Designing a minibinder for a Lactobacillaceae SDR oxidoreductase

A protein surface that combines an open strand edge, oily side chains and nearby charges poses a mixed chemical problem: a binder must displace water without stranding the polar groups it buries. The target here, an SDR family NAD(P)-dependent oxidoreductase from Lactobacillaceae, presents such a surface. All structures and binding effects described are computed predictions, not measurements.

Target sequence: MSELTGKVAIVTGGSSGIGLATCQRLVKDGAIAISADLEAPEDSRIKFVKTDVTDQRSLQNLVETVVRQYHQIDILVANAGITEHKAGVADLDVANWQRVIDVDLTGVVLTDKYVVQQMVKQQSGSVINMSSILGCVKNLV

Starting binder, 64 residues: STEKVFFKNDQELIDFMISMIKSARPNPILVVDILLYSKTEDGILATVTTLEGIEKDKHKYGLN

Folding the sequences together gives this model.
Amino acid sequence: MSELTGKVAIVTGGSSGIGLATCQRLVKDGAIAISADLEAPEDSRIKFVKTDVTDQRSLQNLVETVVRQYHQIDILVANAGITEHKAGVADLDVANWQRVIDVDLTGVVLTDKYVVQQMVKQQSGSVINMSSILGCVKNLV
Amino acid sequence: STEKVFFKNDQELIDFMISMIKSARPNPILVVDILLYSKTEDGILATVTTLEGIEKDKHKYGLN
């Protein structure tokens, strides 16, 4: 018995990495998993809406498309981001750090804004925000 | 509430996310912030902040 049957889930960055694995797990548990990403996932069980999380119109289109087709948004996993720099903090590429901050922080905030607007209308929903801005911390030495 | 959490690998992180989703009630809205601050071959350290029981207060979610 799948405990998420009938749930509609949006996963930003859901076409690769941990986002893809999350989508696959949601599908396995019976949810409709929608990857909101720049490229489609290579798993046909996962739905796709091309989405740029730094673009407010793209995020508005995402919510409108999902609600039009599935009538609700039950789950958001806000996971979109750009590639982290693998250097330790002492060797941090400052330009890359700034890009990660602008995209991953702003992208999560904007995604939450538009999806949570819909969840407030529904008076229901679950939001998982995932960030690894401090991924550089793992390489302090 | 805010907690420090250790995950052995990506699978445990995904299991945690799914468990939070499965335990949520449709009303109120659940928000969980997972901030990864260390990711090595030995595991993942994260700060997990859970905000449950939130009314439809737009200010807390930046909905203005």

The starting binder meets the target with its first helix and second strand. Each candidate is made from, and compared with, the baseline, meaning the best design so far. Residues belong to the binder unless identified as the target's.

1. What happens on mutating Ile14 to His and Lys39 to Gln? Ile14, in the first helix, rests against target Ile18, Ala21 and Arg25, while Lys39, in the strand, grazes target Lys138. Result: The predicted effect is strongly negative. His14 makes only glancing contact, and Asp10 and Leu13 lose target Ile18, although Gln39 gains a backbone hydrogen bond to target Lys138. A polar ring probably suits this oily patch poorly, but the two mutations are not tested separately.

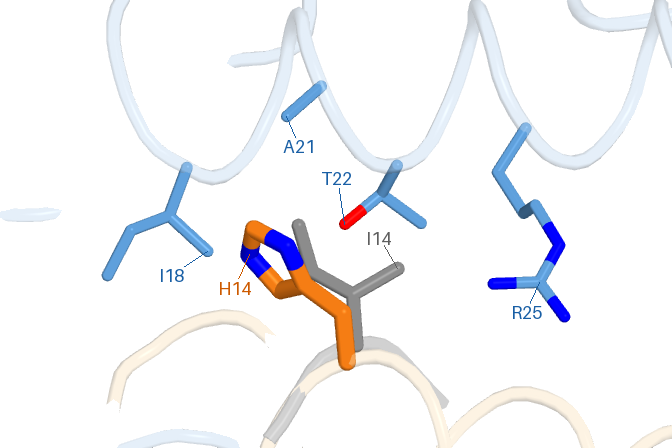
Ile14 to His beside target Ile18, Ala21, Thr22 and Arg25, with the old side chain gray, the new one orange and target residues blue. Each close-up shows one of several predicted models, with close polar atoms joined by dashes; some don't hold up in repeat predictions, and the text doesn't count them.

2. What does Tyr61 to Ile do? Tyr61 lies in the second helix and has no lasting contact with the target. Result: Predicted binding is essentially unchanged, and the baseline stays. Ile61 also finds no steady partner, which probably explains the indifference.

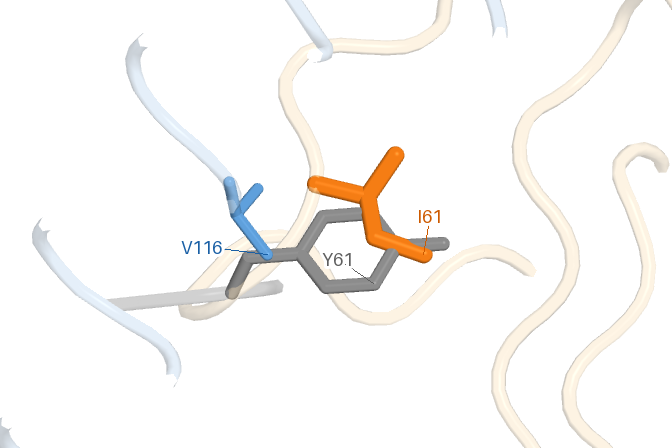
Tyr61 to Ile, shown with target Val116.

3. How do Ile34 to Ser and Ser38 to Trp fare together? In the strand, Ile34 covers target Ile128 and shares backbone hydrogen bonds with target Asn129 and Ser131; Ser38 brushes target Leu134 and Lys138. Result: The pair is predicted to impair binding. Trp38 settles against target Ile133 and Leu134, but Ser34 keeps only a faint contact with target Asn129. The lost packing and strand pairing at position 34 likely outweigh anything the tryptophan adds.

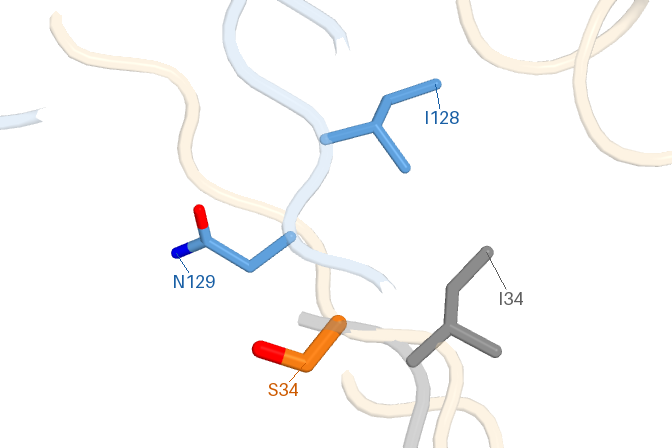
Ile34 to Ser, with target Ile128 and Asn129.

4. What follows from Leu13 to Gln with Ile21 to Trp? Both sit in the first helix, Leu13 against target Ile18 and Met130, and Ile21 against target Leu4, Ile75 and Ile128. Result: The predicted effect is negative. Gln13 loses target Met130. Trp21 additionally reaches target Leu26 and Val77, but binder Ile18 and Val32 give up some packing. The large ring may crowd its neighbors, or the polar glutamine may be responsible.

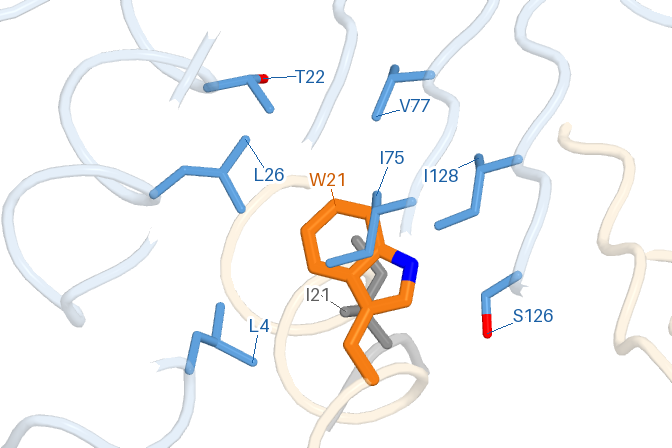
Ile21 to Trp among target residues including Leu4, Leu26, Ile75, Val77 and Ile128.

5. What is the effect of Ile29 to His? Early in the strand, Ile29 nestles against target Met119, Val120 and Ser124. Result: This mutation is predicted to impair binding. His29 gains a backbone hydrogen bond with target Gly125 but loses the packing, and Leu30 no longer pairs with target Gly125 and Val127. The isoleucine probably holds this end of the strand in place.

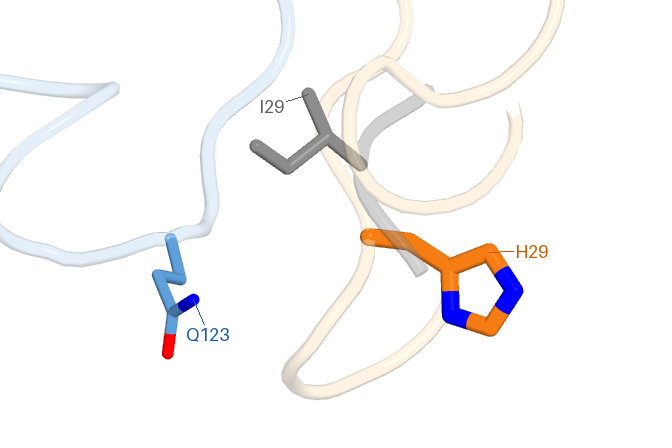
Ile29 to His near target Gln123, with the old binder overlaid on the new pose.

6. How does Tyr61 to Arg compare? It puts a positive charge where tyrosine has no steady target partner. Result: The predicted effect is neutral, and the starting design remains the baseline. Like isoleucine, arginine stays unengaged, suggesting that this position matters little in the current baseline.

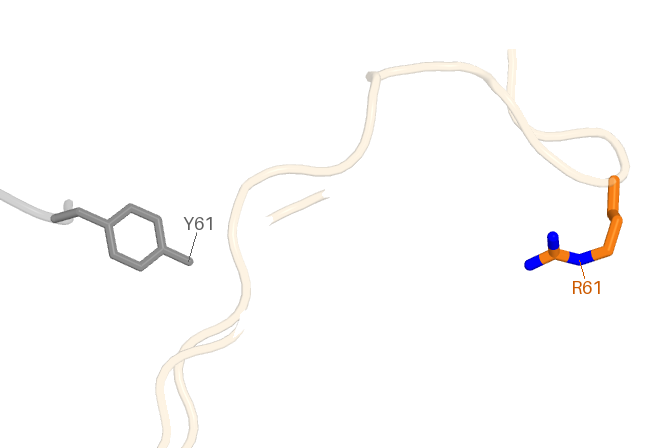
Tyr61 to Arg, with the old binder overlaid on the new pose and no target residue near enough to draw.

7. What comes of Met17 to Ile with Leu36 to Ile? Met17, in the first helix, lies on target Ile128 and Met130. Leu36, in the strand, touches target Ser132 and pairs with the backbone of target Ser131. Result: The pair is predicted to improve binding, and both mutations enter the baseline. Ile17 keeps the same partners, while Ile36 adds contact with target Met130 and a backbone hydrogen bond with target Ile133. Leu13 and Ile34 lose some packing. Beta-branched isoleucine favors strands and may help extend the pairing, though neither mutation can be credited alone.

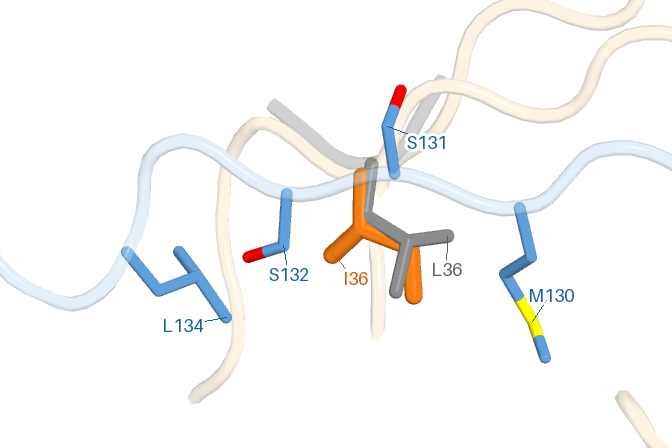
Leu36 to Ile, with target Met130, Ser131, Ser132 and Leu134.

8. What does Asp10 to Glu change? Asp10, early in the first helix, touches target Ile18. Result: The predicted effect is negative. Glu10 keeps both the charge and the contact, and the shifts elsewhere, at Lys22 and Tyr37, offer no clear explanation.

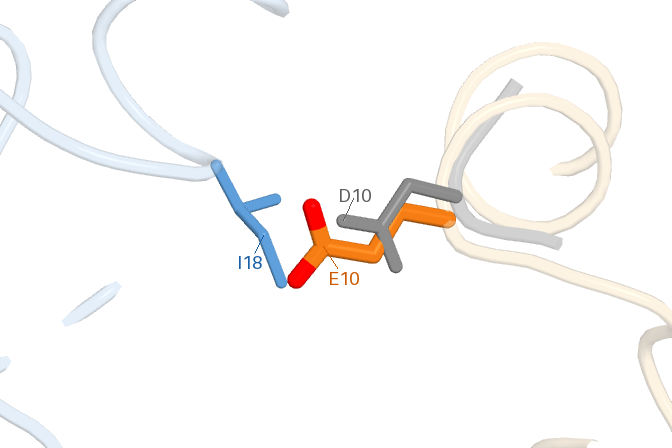
Asp10 to Glu beside target Ile18.

9. How does the strand respond to Val32 to Trp? Val32 leans on target Ile128 and forms backbone hydrogen bonds with target Val127 and Asn129. Result: Tryptophan is predicted to impair binding. It retains these interactions, but Pro26 loses a backbone hydrogen bond with target Gly125, while Met20, Ile34 and Leu35 gain packing. The bulk may strain the fit, although the contacts alone do not settle it.

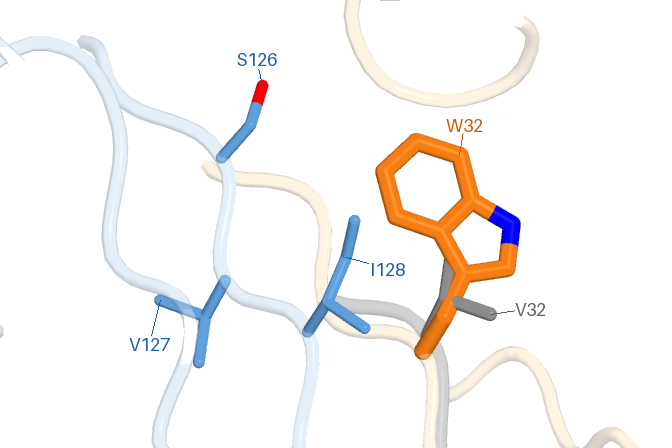
Val32 to Trp, with target Ser126, Val127 and Ile128.

10. What happens with Lys39 to Tyr? In the current baseline, Lys39 lies against target Leu134. Result: The predicted effect is negative. Tyr39 contacts target Ile18 instead, nearby strand residues gain contacts, and Pro26 loses its bond with target Gly125. The ring may tug the strand into a less favorable placement.

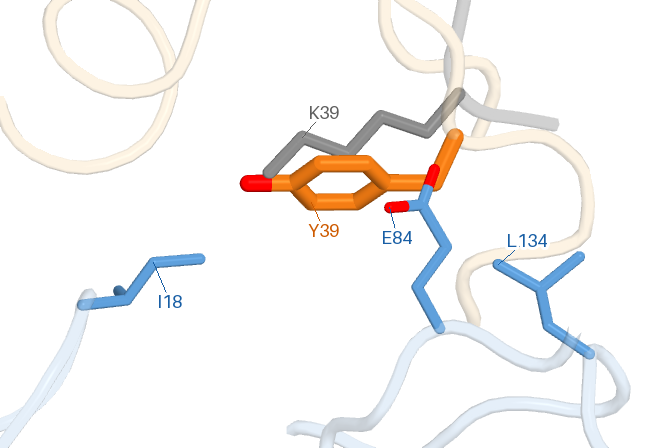
Lys39 to Tyr, with target Ile18, Glu84 and Leu134.

11. What does Ile18 to Pro do? The binder's Ile18 sits within the first helix, against target Arg25 and Leu26. Result: It is predicted to impair binding severely. Pro18 keeps only target Arg25, and Ile21 loses target Leu4. Proline lacks the amide hydrogen that a helix needs, so it probably distorts the helix as well as covering less surface.

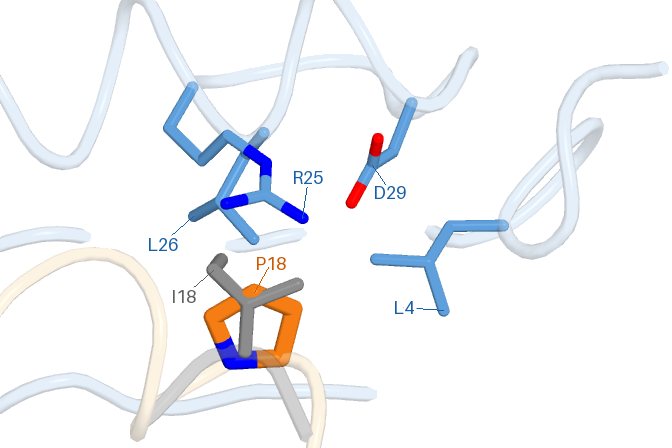
Ile18 to Pro, with target Leu4, Arg25, Leu26 and Asp29.

12. How do Lys22 to Tyr and Leu35 to Arg fare? Lys22, in the first helix, touches target Leu4 and forms salt bridges with target Glu3 and Asp29, close to the like charge of target Arg25. Leu35, in the strand, rests on target Ser131. Result: The predicted effect is strongly negative. Tyr22 keeps target Leu4 and hydrogen-bonds to target Asp29, but the salt bridges vanish, and Arg35 only skims target Ser131. Either loss could contribute.

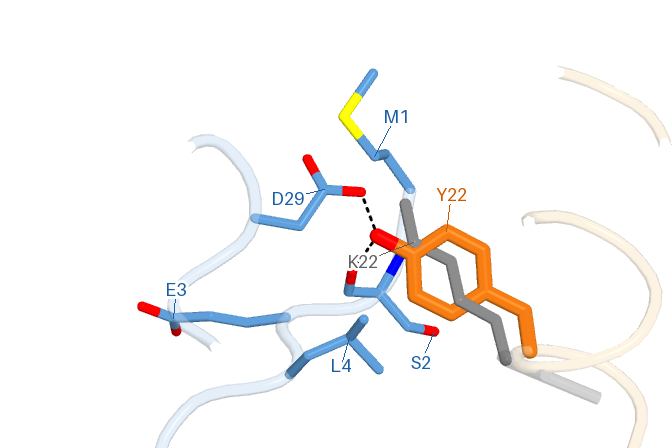
Lys22 to Tyr, with target Met1, Ser2, Glu3, Leu4 and Asp29.

13. What about Leu35 to Pro? Leu35 contacts target Ser131 and sits between residues that pair with the target's backbone. Result: This candidate is predicted to impair binding greatly. Pro35 hardly reaches target Ser131, and Ile34 shifts from target Met130 to target Ile128. Proline's constrained backbone likely fits the strand poorly, and the weak contact seen with arginine too suggests that leucine's packing matters.

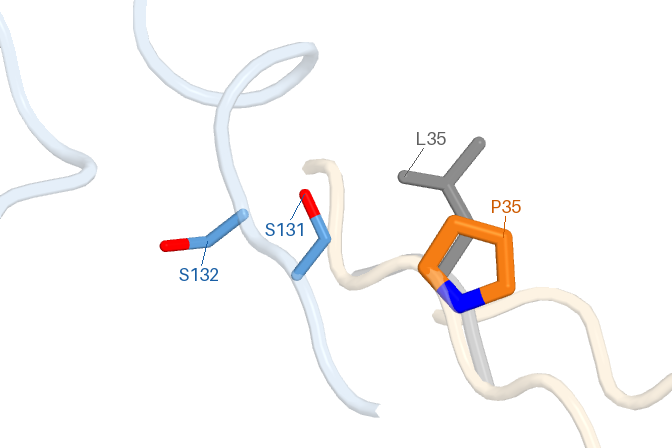
Leu35 to Pro beside target Ser131 and Ser132.

14. What follows from Asp15 to Asn with Lys22 to Ala? Both helix residues form salt bridges, Asp15 with target Arg25, and Lys22 with target Glu3 and Asp29. Result: Predicted binding stays about the same, and neither mutation is kept. Asn15 hydrogen-bonds to target Arg25, Ala22 touches target Glu3, and binder Ile18 gains target Leu4. The salt bridges appear dispensable, so the setback in candidate 12 more likely reflects the tyrosine's bulk or Arg35.

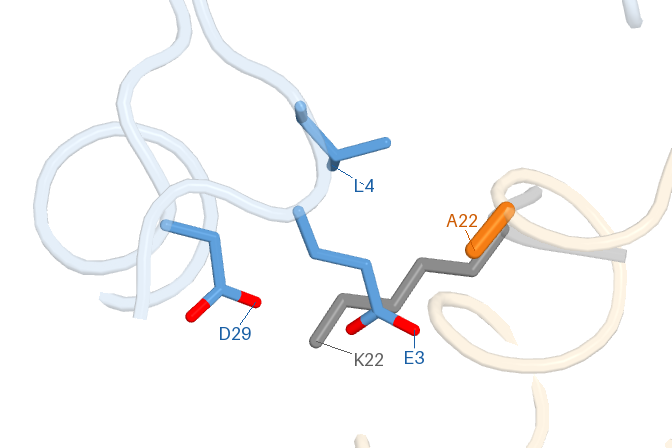
Lys22 to Ala, with target Glu3, Leu4 and Asp29.

15. What is the effect of Pro28 to Thr? Pro28, in the loop before the strand, has no persistent target contact. Result: The predicted effect is positive, and Thr28 joins the baseline. It forms backbone hydrogen bonds with target Gln123 and Gly125, while Pro26 gives up its bond to the latter. Replacing proline frees an amide hydrogen and loosens the backbone, which probably lets the pairing continue into the loop.

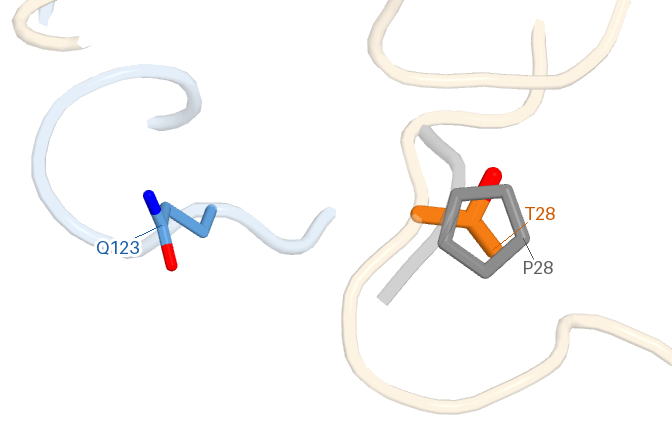
Pro28 to Thr beside target Gln123.

16. How does Ile34 to Gln compare? Ile34 now rests on target Met130 while pairing with target Asn129 and Ser131. Result: The predicted effect is large and negative. The binder shifts position, Gln34 merely grazes target Asn129, Ile17 loses target Ile128, and Thr28 loses its bond with target Gln123. Serine here also comes with lost pairing, suggesting that a hydrophobic side chain supports these backbone bonds.

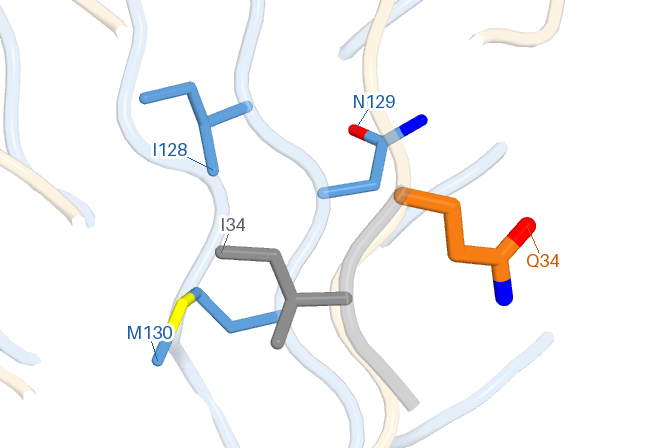
Ile34 to Gln, with target Ile128, Asn129 and Met130.

17. What does Ile36 to Asn do? Ile36 touches target Ser132 and makes backbone hydrogen bonds with target Ser131 and Ile133. Result: Asparagine is predicted to impair binding. It keeps the bond with target Ser131 and touches target Leu134, but loses the other interactions. Its weaker preference for strands may let this end fray.

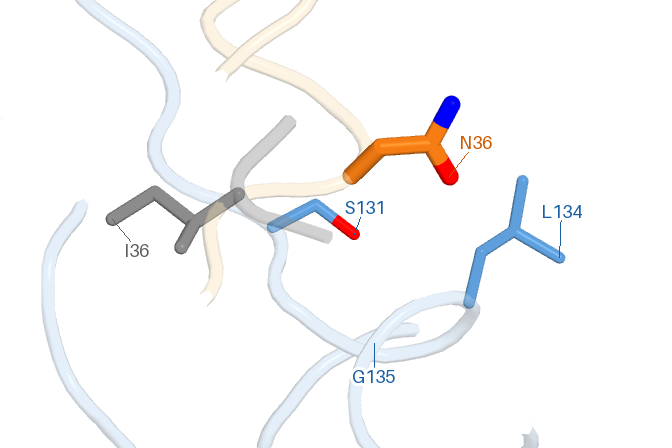
Ile36 to Asn, with target Ser131, Leu134 and Gly135 and the old binder overlaid on the new pose.

18. What comes of Asp57 to Val? Asp57, in the second helix, makes no regular contact with the target. Result: The mutation is predicted to improve binding and is kept. Val57 only brushes target Val116, but Lys58 now meets target Val120, and Tyr61 hydrogen-bonds to target Asp112. Removing a charge near this oily surface may allow the second helix to settle closer.

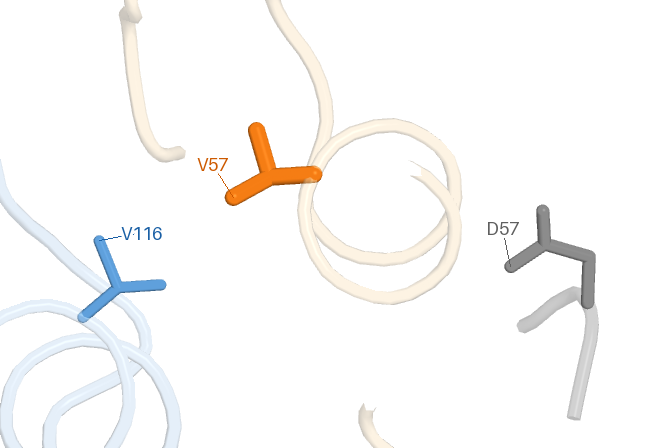
Asp57 to Val near target Val116, with the old binder overlaid on the new pose.

Candidate 18 is the best design overall. It carries Met17 to Ile, Pro28 to Thr, Leu36 to Ile and Asp57 to Val, which together are predicted to improve binding greatly over the start, and its interface is modelled with confidence.

Final binder: STEKVFFKNDQELIDFIISMIKSARPNTILVVDILIYSKTEDGILATVTTLEGIEKVKHKYGLN

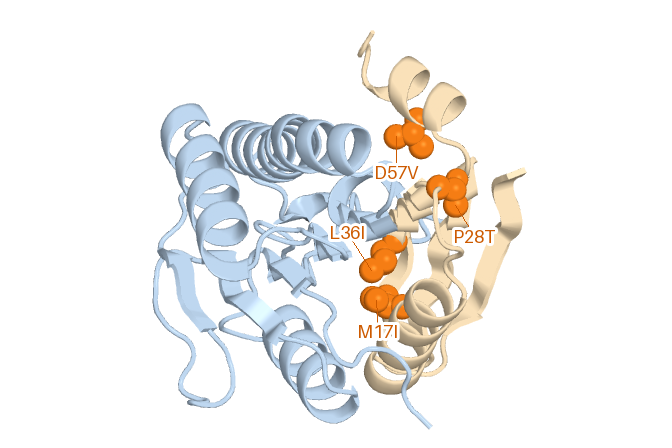
The whole final complex, with the target pale blue, the binder pale orange and side chains that differ from the start as orange spheres.

For this target, the predictions favor backbone pairing from binder positions 28 to 36 along target Gln123 to Ile133. That stretch does best with a free backbone amide at 28, beta-branched hydrophobic side chains at 29, 32, 34 and 36, and leucine at 35. In the first helix, they favor aliphatic residues at 13, 14, 17, 18 and 21, covering the surface around target Leu4, Ile18, Leu26, Ile128 and Met130. Aspartate is preferred to glutamate at 10 and lysine to tyrosine at 39, whereas the salt bridges from 15 and 22 appear optional. Valine is favored over aspartate at 57, where it accompanies added contact from the second helix. The predictions argue against proline within the contacting helix or strand, polar replacements at the hydrophobic anchors, and bulky tryptophan at 32 and possibly 21.